# Mutations in a nanobody designed against a RelE/StbE family toxin

The binder covered a largely helical surface and an adjoining strand of its target, a type II toxin-antitoxin system mRNA interferase toxin of the RelE/StbE family.

Target sequence: MKVIFDTKFRKIIKKRFPKSSMVRYQFTNRLKMFIDDPKNDVLKCHKLTGKMAGLNAMSVNGDVRAIYYMKCEDVACFIDIGTHNQVYGK

Starting nanobody (VHH): QVQLQESGGGLVQAGGSLRLSCAASGSVDDILFMGWYRQAPGKQREFVAISIEGSTQYAGSVKGRFTISRDNAKNTVYLQMNSLEPEDTAVYYCNVYSLDGQYWGQGTQVTVSA

Structure prediction before any mutation:
């Protein structure tokens, strides 16, 4: 799996989860797992519904989720990251 | 933008050792992980090793012989290659995965003679 990051994602992750924060390290480790195999059970990757149809969620930790869409079969584009309330409560 | 400077390649006899290094500069705060790939003549580029904060991964063919390490203060990754075999002969490429893209070094030749 190849991964790209939307410009909005880059701003959000730097603002919400600074370099050397625990969540930044957790995201980096989960991202490597996703690149290797997005079906890894730890990631809990799943399609979203309703207003977020066409998007997917990857688990970063118990509360934090990363949101992506499939640009093509082997390319994922990450667009948002945050706590459950930050990403779903919009 | 990330710039990569690779060094440490060369010619060595079988059973010998080499240490590769790759120093990153520029937008280094956006780097997520760093690693090494290699490409032998007529073959596809293959994974060798990767350093992620708190963990490392290796290709099966190099486990126990190669060690990756990282100096975060210098944004530098190292590949210590021991017990080298002629099959390790390849161009070795530094790879950096960053928020603004994936970057590759120009490559450094490693040649292992019998």
């Amino acid at each position: 799996m190849k991964v790209i990051f939307d410009t909005k994602f880059r701003k959000i992750i730097k603002k919400r989860f600074p370099k050397s924060s625990m969540v930044r390290y957790q995201f980096t480790n989960r991202l490597k797992m996703f690149i290797d195999d997005p079906k890894n059970d730890v990631l809990k990757c799943h399609k979203l519904t309703g207003k977020m149809a066409g998007l997917n969620a990857m688990s970063v930790n118990g509360d934090v989720r990363a949101i992506y869409y499939m640009k093509c079969e082997d390319v994922a584009c990450f667009i948002d990251i945050g706590t459950h309330n930050q990403v779903y409560g919009k | 933008q990330v710039q990569l400077q690779e060094s440490g390649g060369g010619l060595v006899q079988a059973g010998g050792s080499l240490r590769l290094s790759c120093a990153a500069s520029g937008s280094v705060d956006d780097i997520l992980f760093m690693g090494w790939y290699r490409q032998a003549p007529g073959k596809q580029r293959e994974f060798v090793a990767i350093s992620i904060e708190g963990s490392t991964q290796y290709a099966g063919s190099v486990k126990g012989r190669f060690t990756i390490s990282r100096d975060n203060a210098k944004n530098t990754v190292y590949l210590q290659m021991n017990s080298l075999e002629p099959e390790d002969t390849a161009v070795y490429y530094c790879n950096v995965y960053s928020l603004d893209g994936q970057y590759w070094g120009q490559g450094t030749q490693v040649t292992v003679s019998a």

Residues are numbered sequentially along each chain, without an antibody scheme. All structures were predicted, and every outcome came from comparing modelled interfaces rather than from measurement.

At the start, the binder's CDR1 loop paired Asp29 and Asp30 with target Lys19 and Lys14, respectively, while its Leu32 and Phe33 made nonpolar contacts. CDR2 lay against the helix bearing target Lys32, and CDR3 reached target Val3, Phe5, Arg10, Ile13 and Ile35.

(1) Asp100Glu lengthened a CDR3 side chain that grazed target Arg10. For this binder, the mutation was predicted to be about binding-neutral, and it was not kept. Glu100 likewise only brushed the arginine, suggesting that extra reach with the same charge added little.

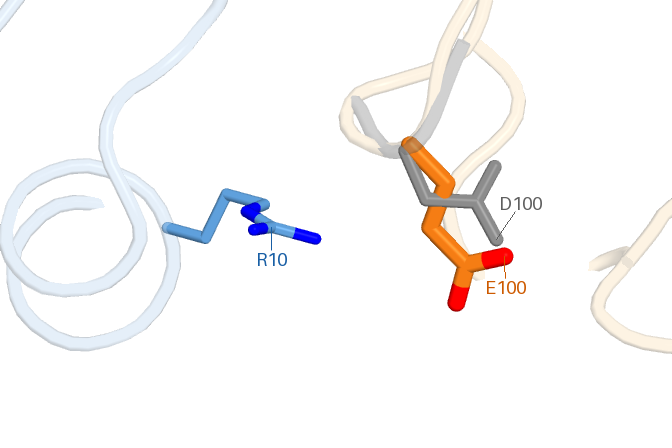
Asp100Glu near target Arg10, with the old side chain in gray, the new one in orange and the target in blue. These views use one predicted model apiece and draw its polar contacts as dashes; the text goes by what most predictions agree on, which may be fewer bonds.

(2) Leu32Phe + Phe33Trp enlarged two CDR1 residues. Leu32 had rested on target Phe5, and Phe33 on target Lys32 and Ile35. Following these mutations, the modelled complex was more stable, and this became the best design so far. Phe32 met target Phe5, Phe27, Thr28 and Leu31, while Trp33 covered target Thr28, Leu31, Lys32 and Ile35. Binder Leu99 gained target Phe9, and binder Ile52 lost target Thr28 and Asn29. The larger aromatics probably filled this mostly hydrophobic patch better, although their contributions were not separated.

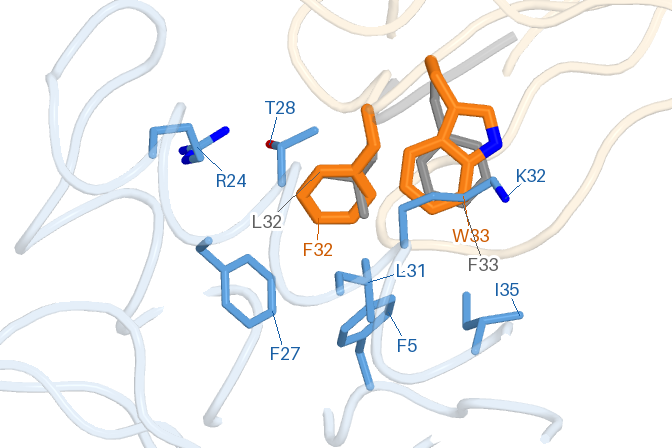
Leu32Phe + Phe33Trp with target Phe5, Phe27, Thr28, Leu31, Lys32 and Ile35.

(3) Glu53Leu removed the charge from a CDR2 residue lying against target Tyr25. In this variant, the binder's predicted hold was essentially unchanged, and the mutation was set aside. Leu53 also reached target Thr28 and Asn29, and binder Ile52 regained target Thr28, but nonpolar contact with these polar residues apparently offered little.

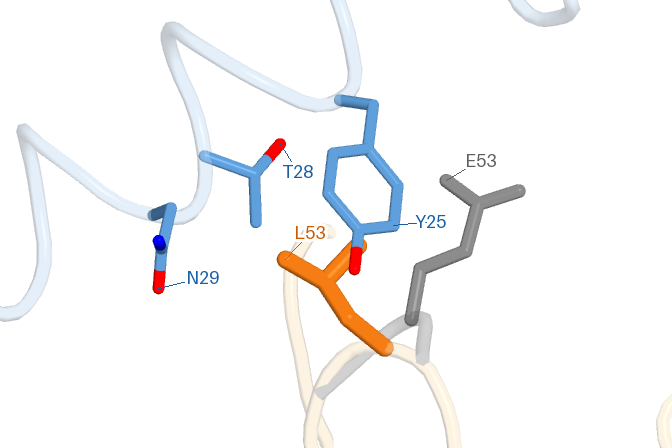
Glu53Leu with target Tyr25, Thr28 and Asn29.

(4) Ile52Gly deleted a CDR2 side chain that leaned on target Lys32. The mutation was predicted to hinder binding and was dropped. Gly52 made no lasting contact, although binder Tyr97 gained target Phe5 and Leu31. Lost packing and a looser loop were plausible causes.

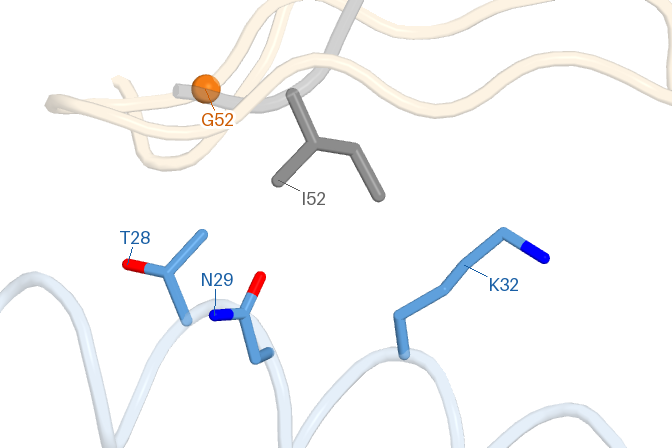
Ile52Gly with target Thr28, Asn29 and Lys32.

(5) Asp30Thr + Ile50Phe changed the salt-bridge partner of target Lys14 and a CDR2 residue touching target Lys32. The resulting complex was computed to be less stable, and neither mutation was kept. Thr30 only skimmed target Lys14, and Phe50 stayed on target Lys32. The backbones of binder Val28 and Asp29 gained hydrogen bonds to target Lys19 and Arg24, respectively. The lost charge pair may have outweighed these, or the ring may have fitted poorly.

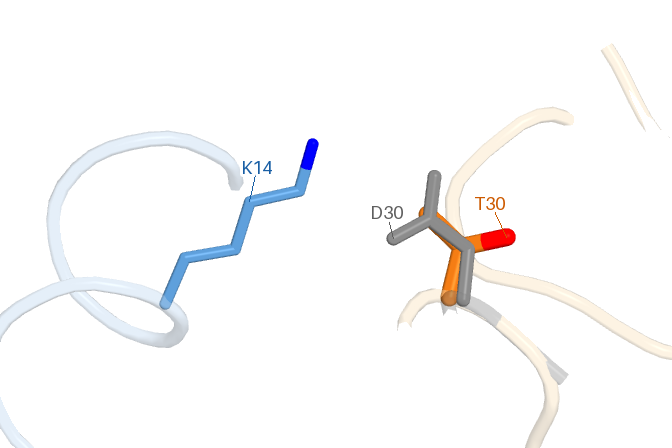
Asp30Thr with target Lys14.

(6) Phe32Ile + Trp33Leu put smaller aliphatic groups in place of the rings covering target Phe5, Phe27, Thr28, Leu31, Lys32 and Ile35. The binder's predicted hold was far weaker, and the design was discarded. The binder could not be placed reliably, so new contacts were unknown. Hydrophobicity without a ring at either position appeared insufficient.

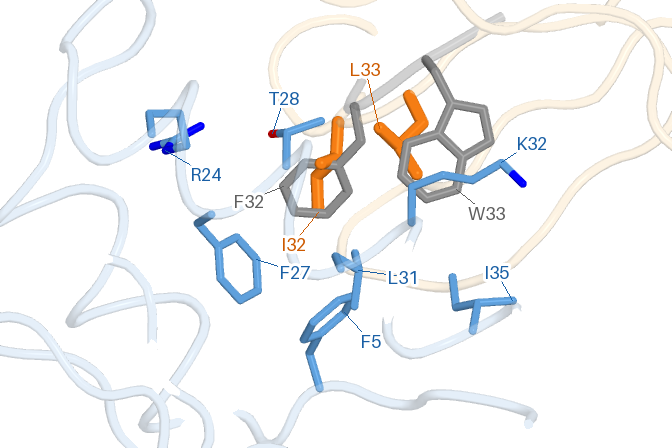
Phe32Ile + Trp33Leu with target Phe5, Phe27, Thr28, Leu31, Lys32 and Ile35.

(7) Phe32Asn + Trp33Tyr replaced the same rings, on the same patch, with a small amide and a phenol. The pair was predicted to hinder binding severely and was not kept. No dependable binding geometry emerged. Burying a polar asparagine may have been costly, as may shrinking the tryptophan.

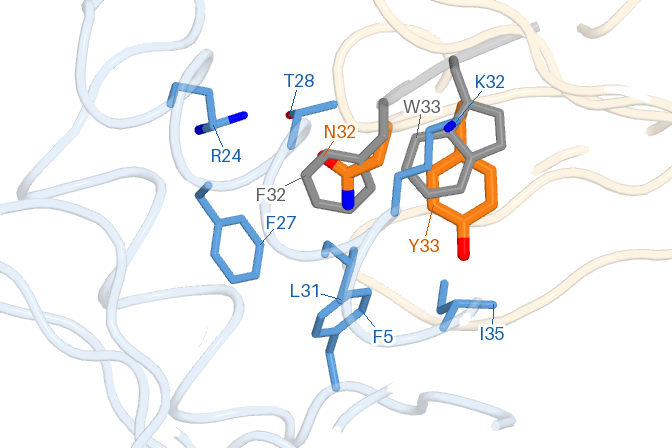
Phe32Asn + Trp33Tyr with target Phe5, Phe27, Thr28, Leu31, Lys32 and Ile35.

(8) Trp33Leu + Leu99Tyr altered two loops. Trp33 had covered target Thr28, Leu31, Lys32 and Ile35, while Leu99 in CDR3 sat among target Phe5, Phe9, Arg10, Ile13 and Lys14. Following these mutations, the modelled complex was much less stable, and both were dropped. The binder's placement was uncertain. Tyrosine may have crowded its site, but Trp33Leu, shared with design 6, could also have explained the loss.

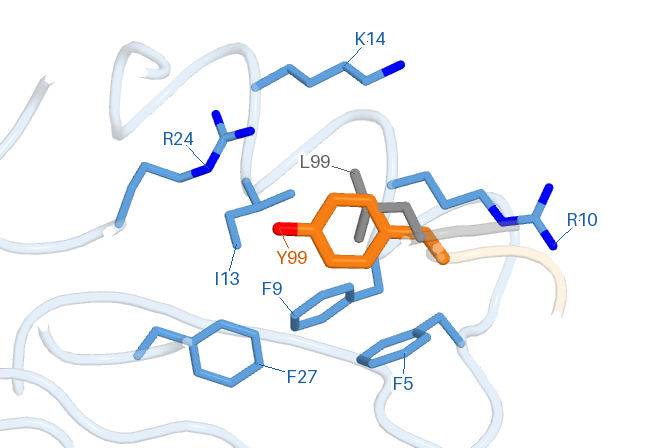
Leu99Tyr with target Phe5, Phe9, Arg10, Ile13 and Lys14.

(9) Ile50Leu + Glu53Leu changed CDR2 residues touching target Lys32 and Tyr25, respectively. In this variant the predicted hold was stronger, making it the best design so far. Leu50 remained on target Lys32, Leu53 spanned target Tyr25, Thr28 and Asn29, and binder Ile52 regained target Thr28. Since Glu53Leu alone had been neutral, Ile50Leu evidently made the difference here, perhaps because its branching fitted the lysine's hydrocarbon stem better.

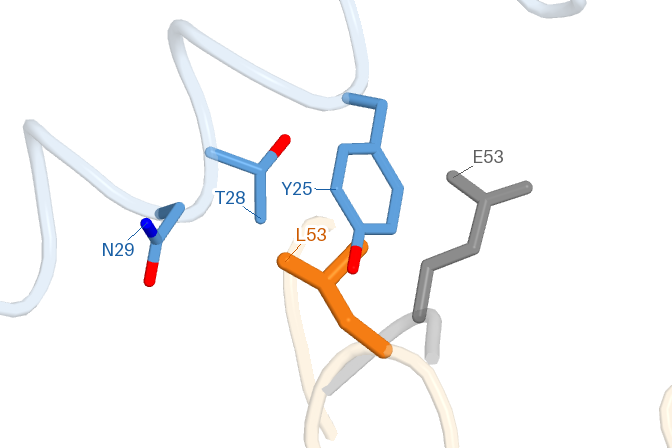
Glu53Leu with target Tyr25, Thr28 and Asn29.

(10) Asp100Ala removed the carboxylate that grazed target Arg10. For this binder, the mutation was predicted to hinder binding, and it was not adopted. Ala100 still brushed the arginine, but binder Asp29 lost its packing and salt bridge with target Lys19. That loss, or reduced attraction to a basic surface, may have been responsible.

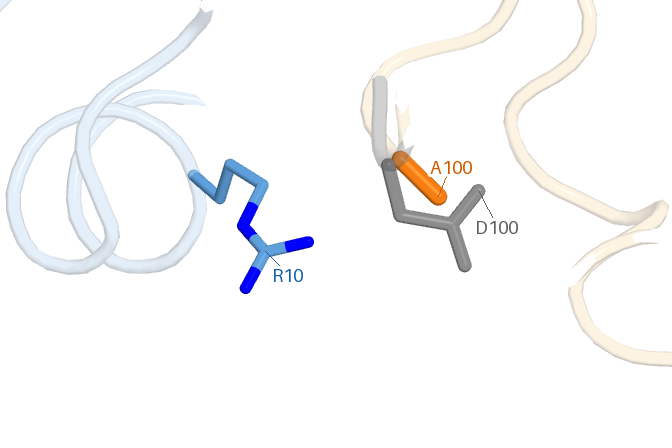
Asp100Ala with target Arg10.

(11) Val28Ile + Leu50Ile enlarged a CDR1 residue with no persistent target contact and reverted the residue on target Lys32. The computed complex was far less stable, and the pair was rejected. Ile28 remained unengaged, and Ile50 scarcely reached the lysine. Binder Asp29 switched from target Lys19 to Lys14, and binder Asp30 from target Lys14 to Arg24. A shifted CDR1 and looser CDR2 packing may both have contributed.

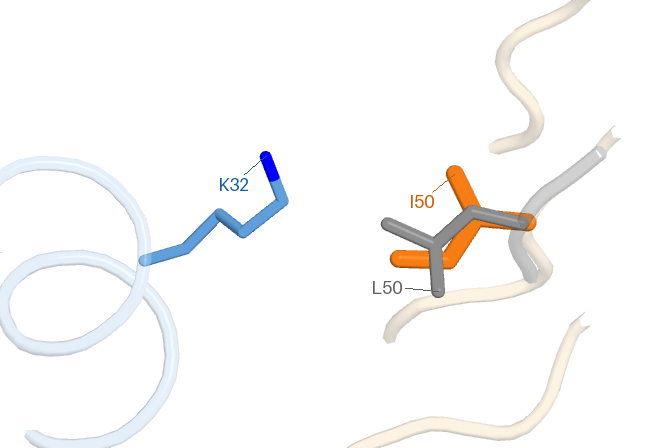
Leu50Ile with target Lys32.

(12) Val28Ile alone added a methyl group at that noncontacting position. The binder's predicted hold was weaker, and Val28 stayed. Ile28 again made no lasting contact, and the same salt bridges switched, suggesting an indirect effect on the loop. The loss was smaller than in design 11, supporting leucine at binder position 50.

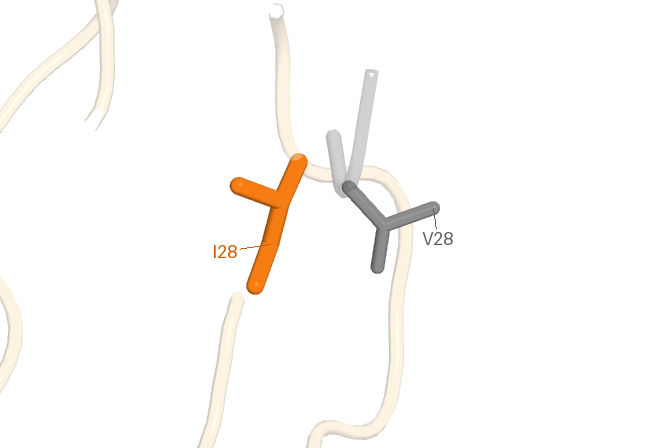
Val28Ile, with the old binder laid onto the new pose and no target residue close enough to draw.

(13) Leu50Ile + Asp100Ala changed the residues resting on target Lys32 and skimming target Arg10. Together they were predicted to hinder binding and were not kept. Both contacts persisted, but binder Asp29 lost target Lys19, as in design 10. Asp100Ala alone could therefore have accounted for the result.

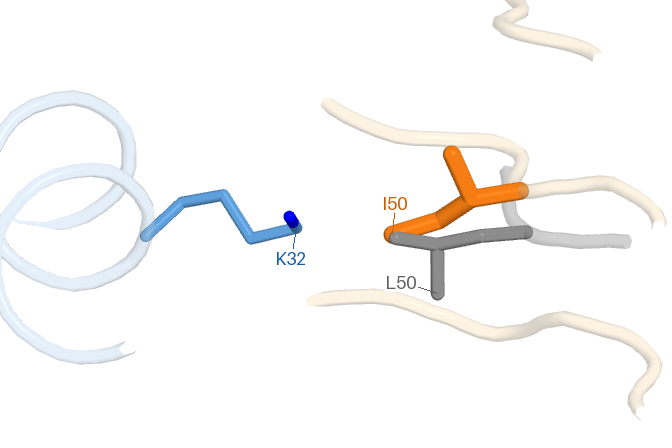
Leu50Ile with target Lys32.

(14) Asp100Ala + Gln102Gly trimmed two CDR3 residues, the first grazing target Arg10 and the second lacking any consistent contact. Following these mutations, the modelled complex was more stable, and this became the best design so far. Ala100 and Gly102 lightly touched target Arg10 and Val3, respectively. Binder Asp29 left target Lys19 for salt bridges with target Arg10 and Lys14, while binder Asp30 moved to target Arg24. Because Asp100Ala alone had been unfavorable, Gln102Gly appeared decisive in this pairing, possibly by letting the backbone settle differently. Similar switches had accompanied Val28Ile, though without the bridge to target Arg10.

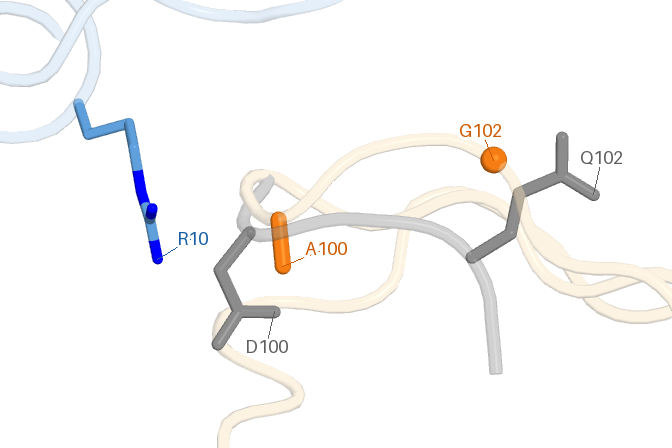
Asp100Ala + Gln102Gly with target Arg10.

(15) Ile52Gln + Tyr97Phe altered CDR2 and CDR3. Ile52 had contacted target Thr28 and Lys32, while Tyr97 hydrogen-bonded to the backbone of target Val3 and lay against target Ile35. The predicted hold was much weaker, and the design was discarded. Gln52 traded its packing for a hydrogen bond to target Asn29. Phe97 touched target Val3, Phe5, Leu31 and Ile35 but lacked the hydrogen bond. Binder Leu53 lost target Thr28, and binder Asp30 gained target Lys19. The missing hydroxyl, the lost isoleucine packing or both probably explained the decline.

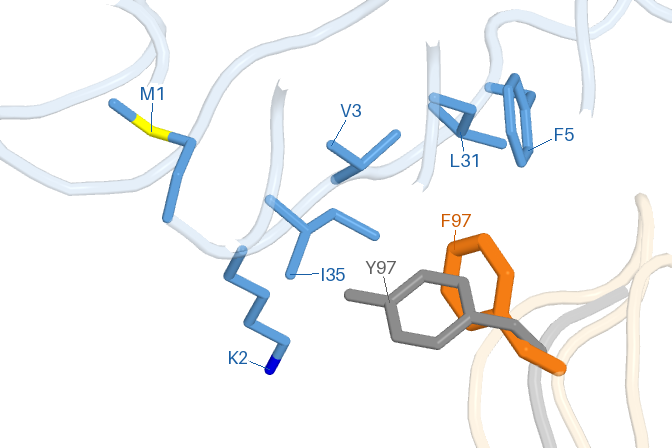
Tyr97Phe with target Met1, Lys2, Val3, Phe5, Leu31 and Ile35.

(16) Leu53Asn placed an amide where leucine touched target Tyr25, Thr28 and Asn29. For this binder, the mutation was predicted to help binding, and it was kept. Asn53 still lay against target Tyr25 and Thr28 and added hydrogen bonds to that tyrosine's backbone and to target Asn29. A short, neutral amide likely matched these polar groups better than leucine or glutamate.

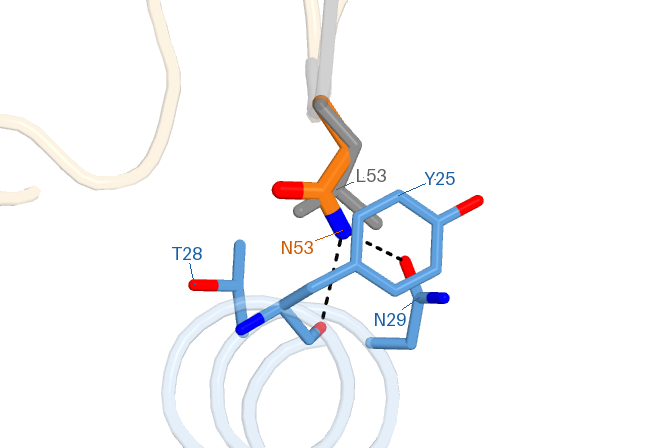
Leu53Asn with target Tyr25, Thr28 and Asn29.

Design 16 was the best overall, with a confidently modelled interface and far better predicted binding than the start. It carried Leu32Phe + Phe33Trp + Ile50Leu + Glu53Asn + Asp100Ala + Gln102Gly.

Final sequence: QVQLQESGGGLVQAGGSLRLSCAASGSVDDIFWMGWYRQAPGKQREFVALSINGSTQYAGSVKGRFTISRDNAKNTVYLQMNSLEPEDTAVYYCNVYSLAGGYWGQGTQVTVSA

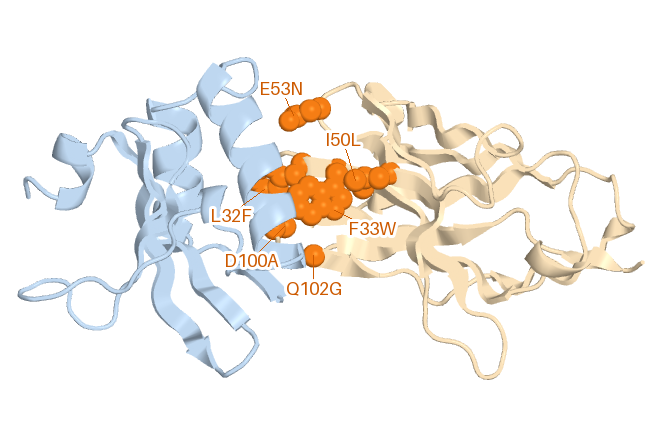
The final complex, with the target in pale blue, the binder in pale orange and side chains that differ from the start as orange spheres.

The predictions favored a binder with large aromatics, Phe32 and Trp33, on the patch around target Phe5, Phe27, Leu31 and Ile35. Beside them, they favored aliphatic Leu50 and Ile52 against target Lys32, and hydrogen-bonding Asn53 near target Tyr25 and Asn29. The acidic binder residues Asp29 and Asp30 paired with target Arg10, Lys14 and Arg24, while binder Tyr97 supplied a hydrogen bond to the target backbone and Leu99 supplied nonpolar packing, although none of these four was mutated alone. The predictions disfavored designs that shrank both aromatics, removed the side chain of Ile52, enlarged Val28, or introduced Ala100 without Gly102.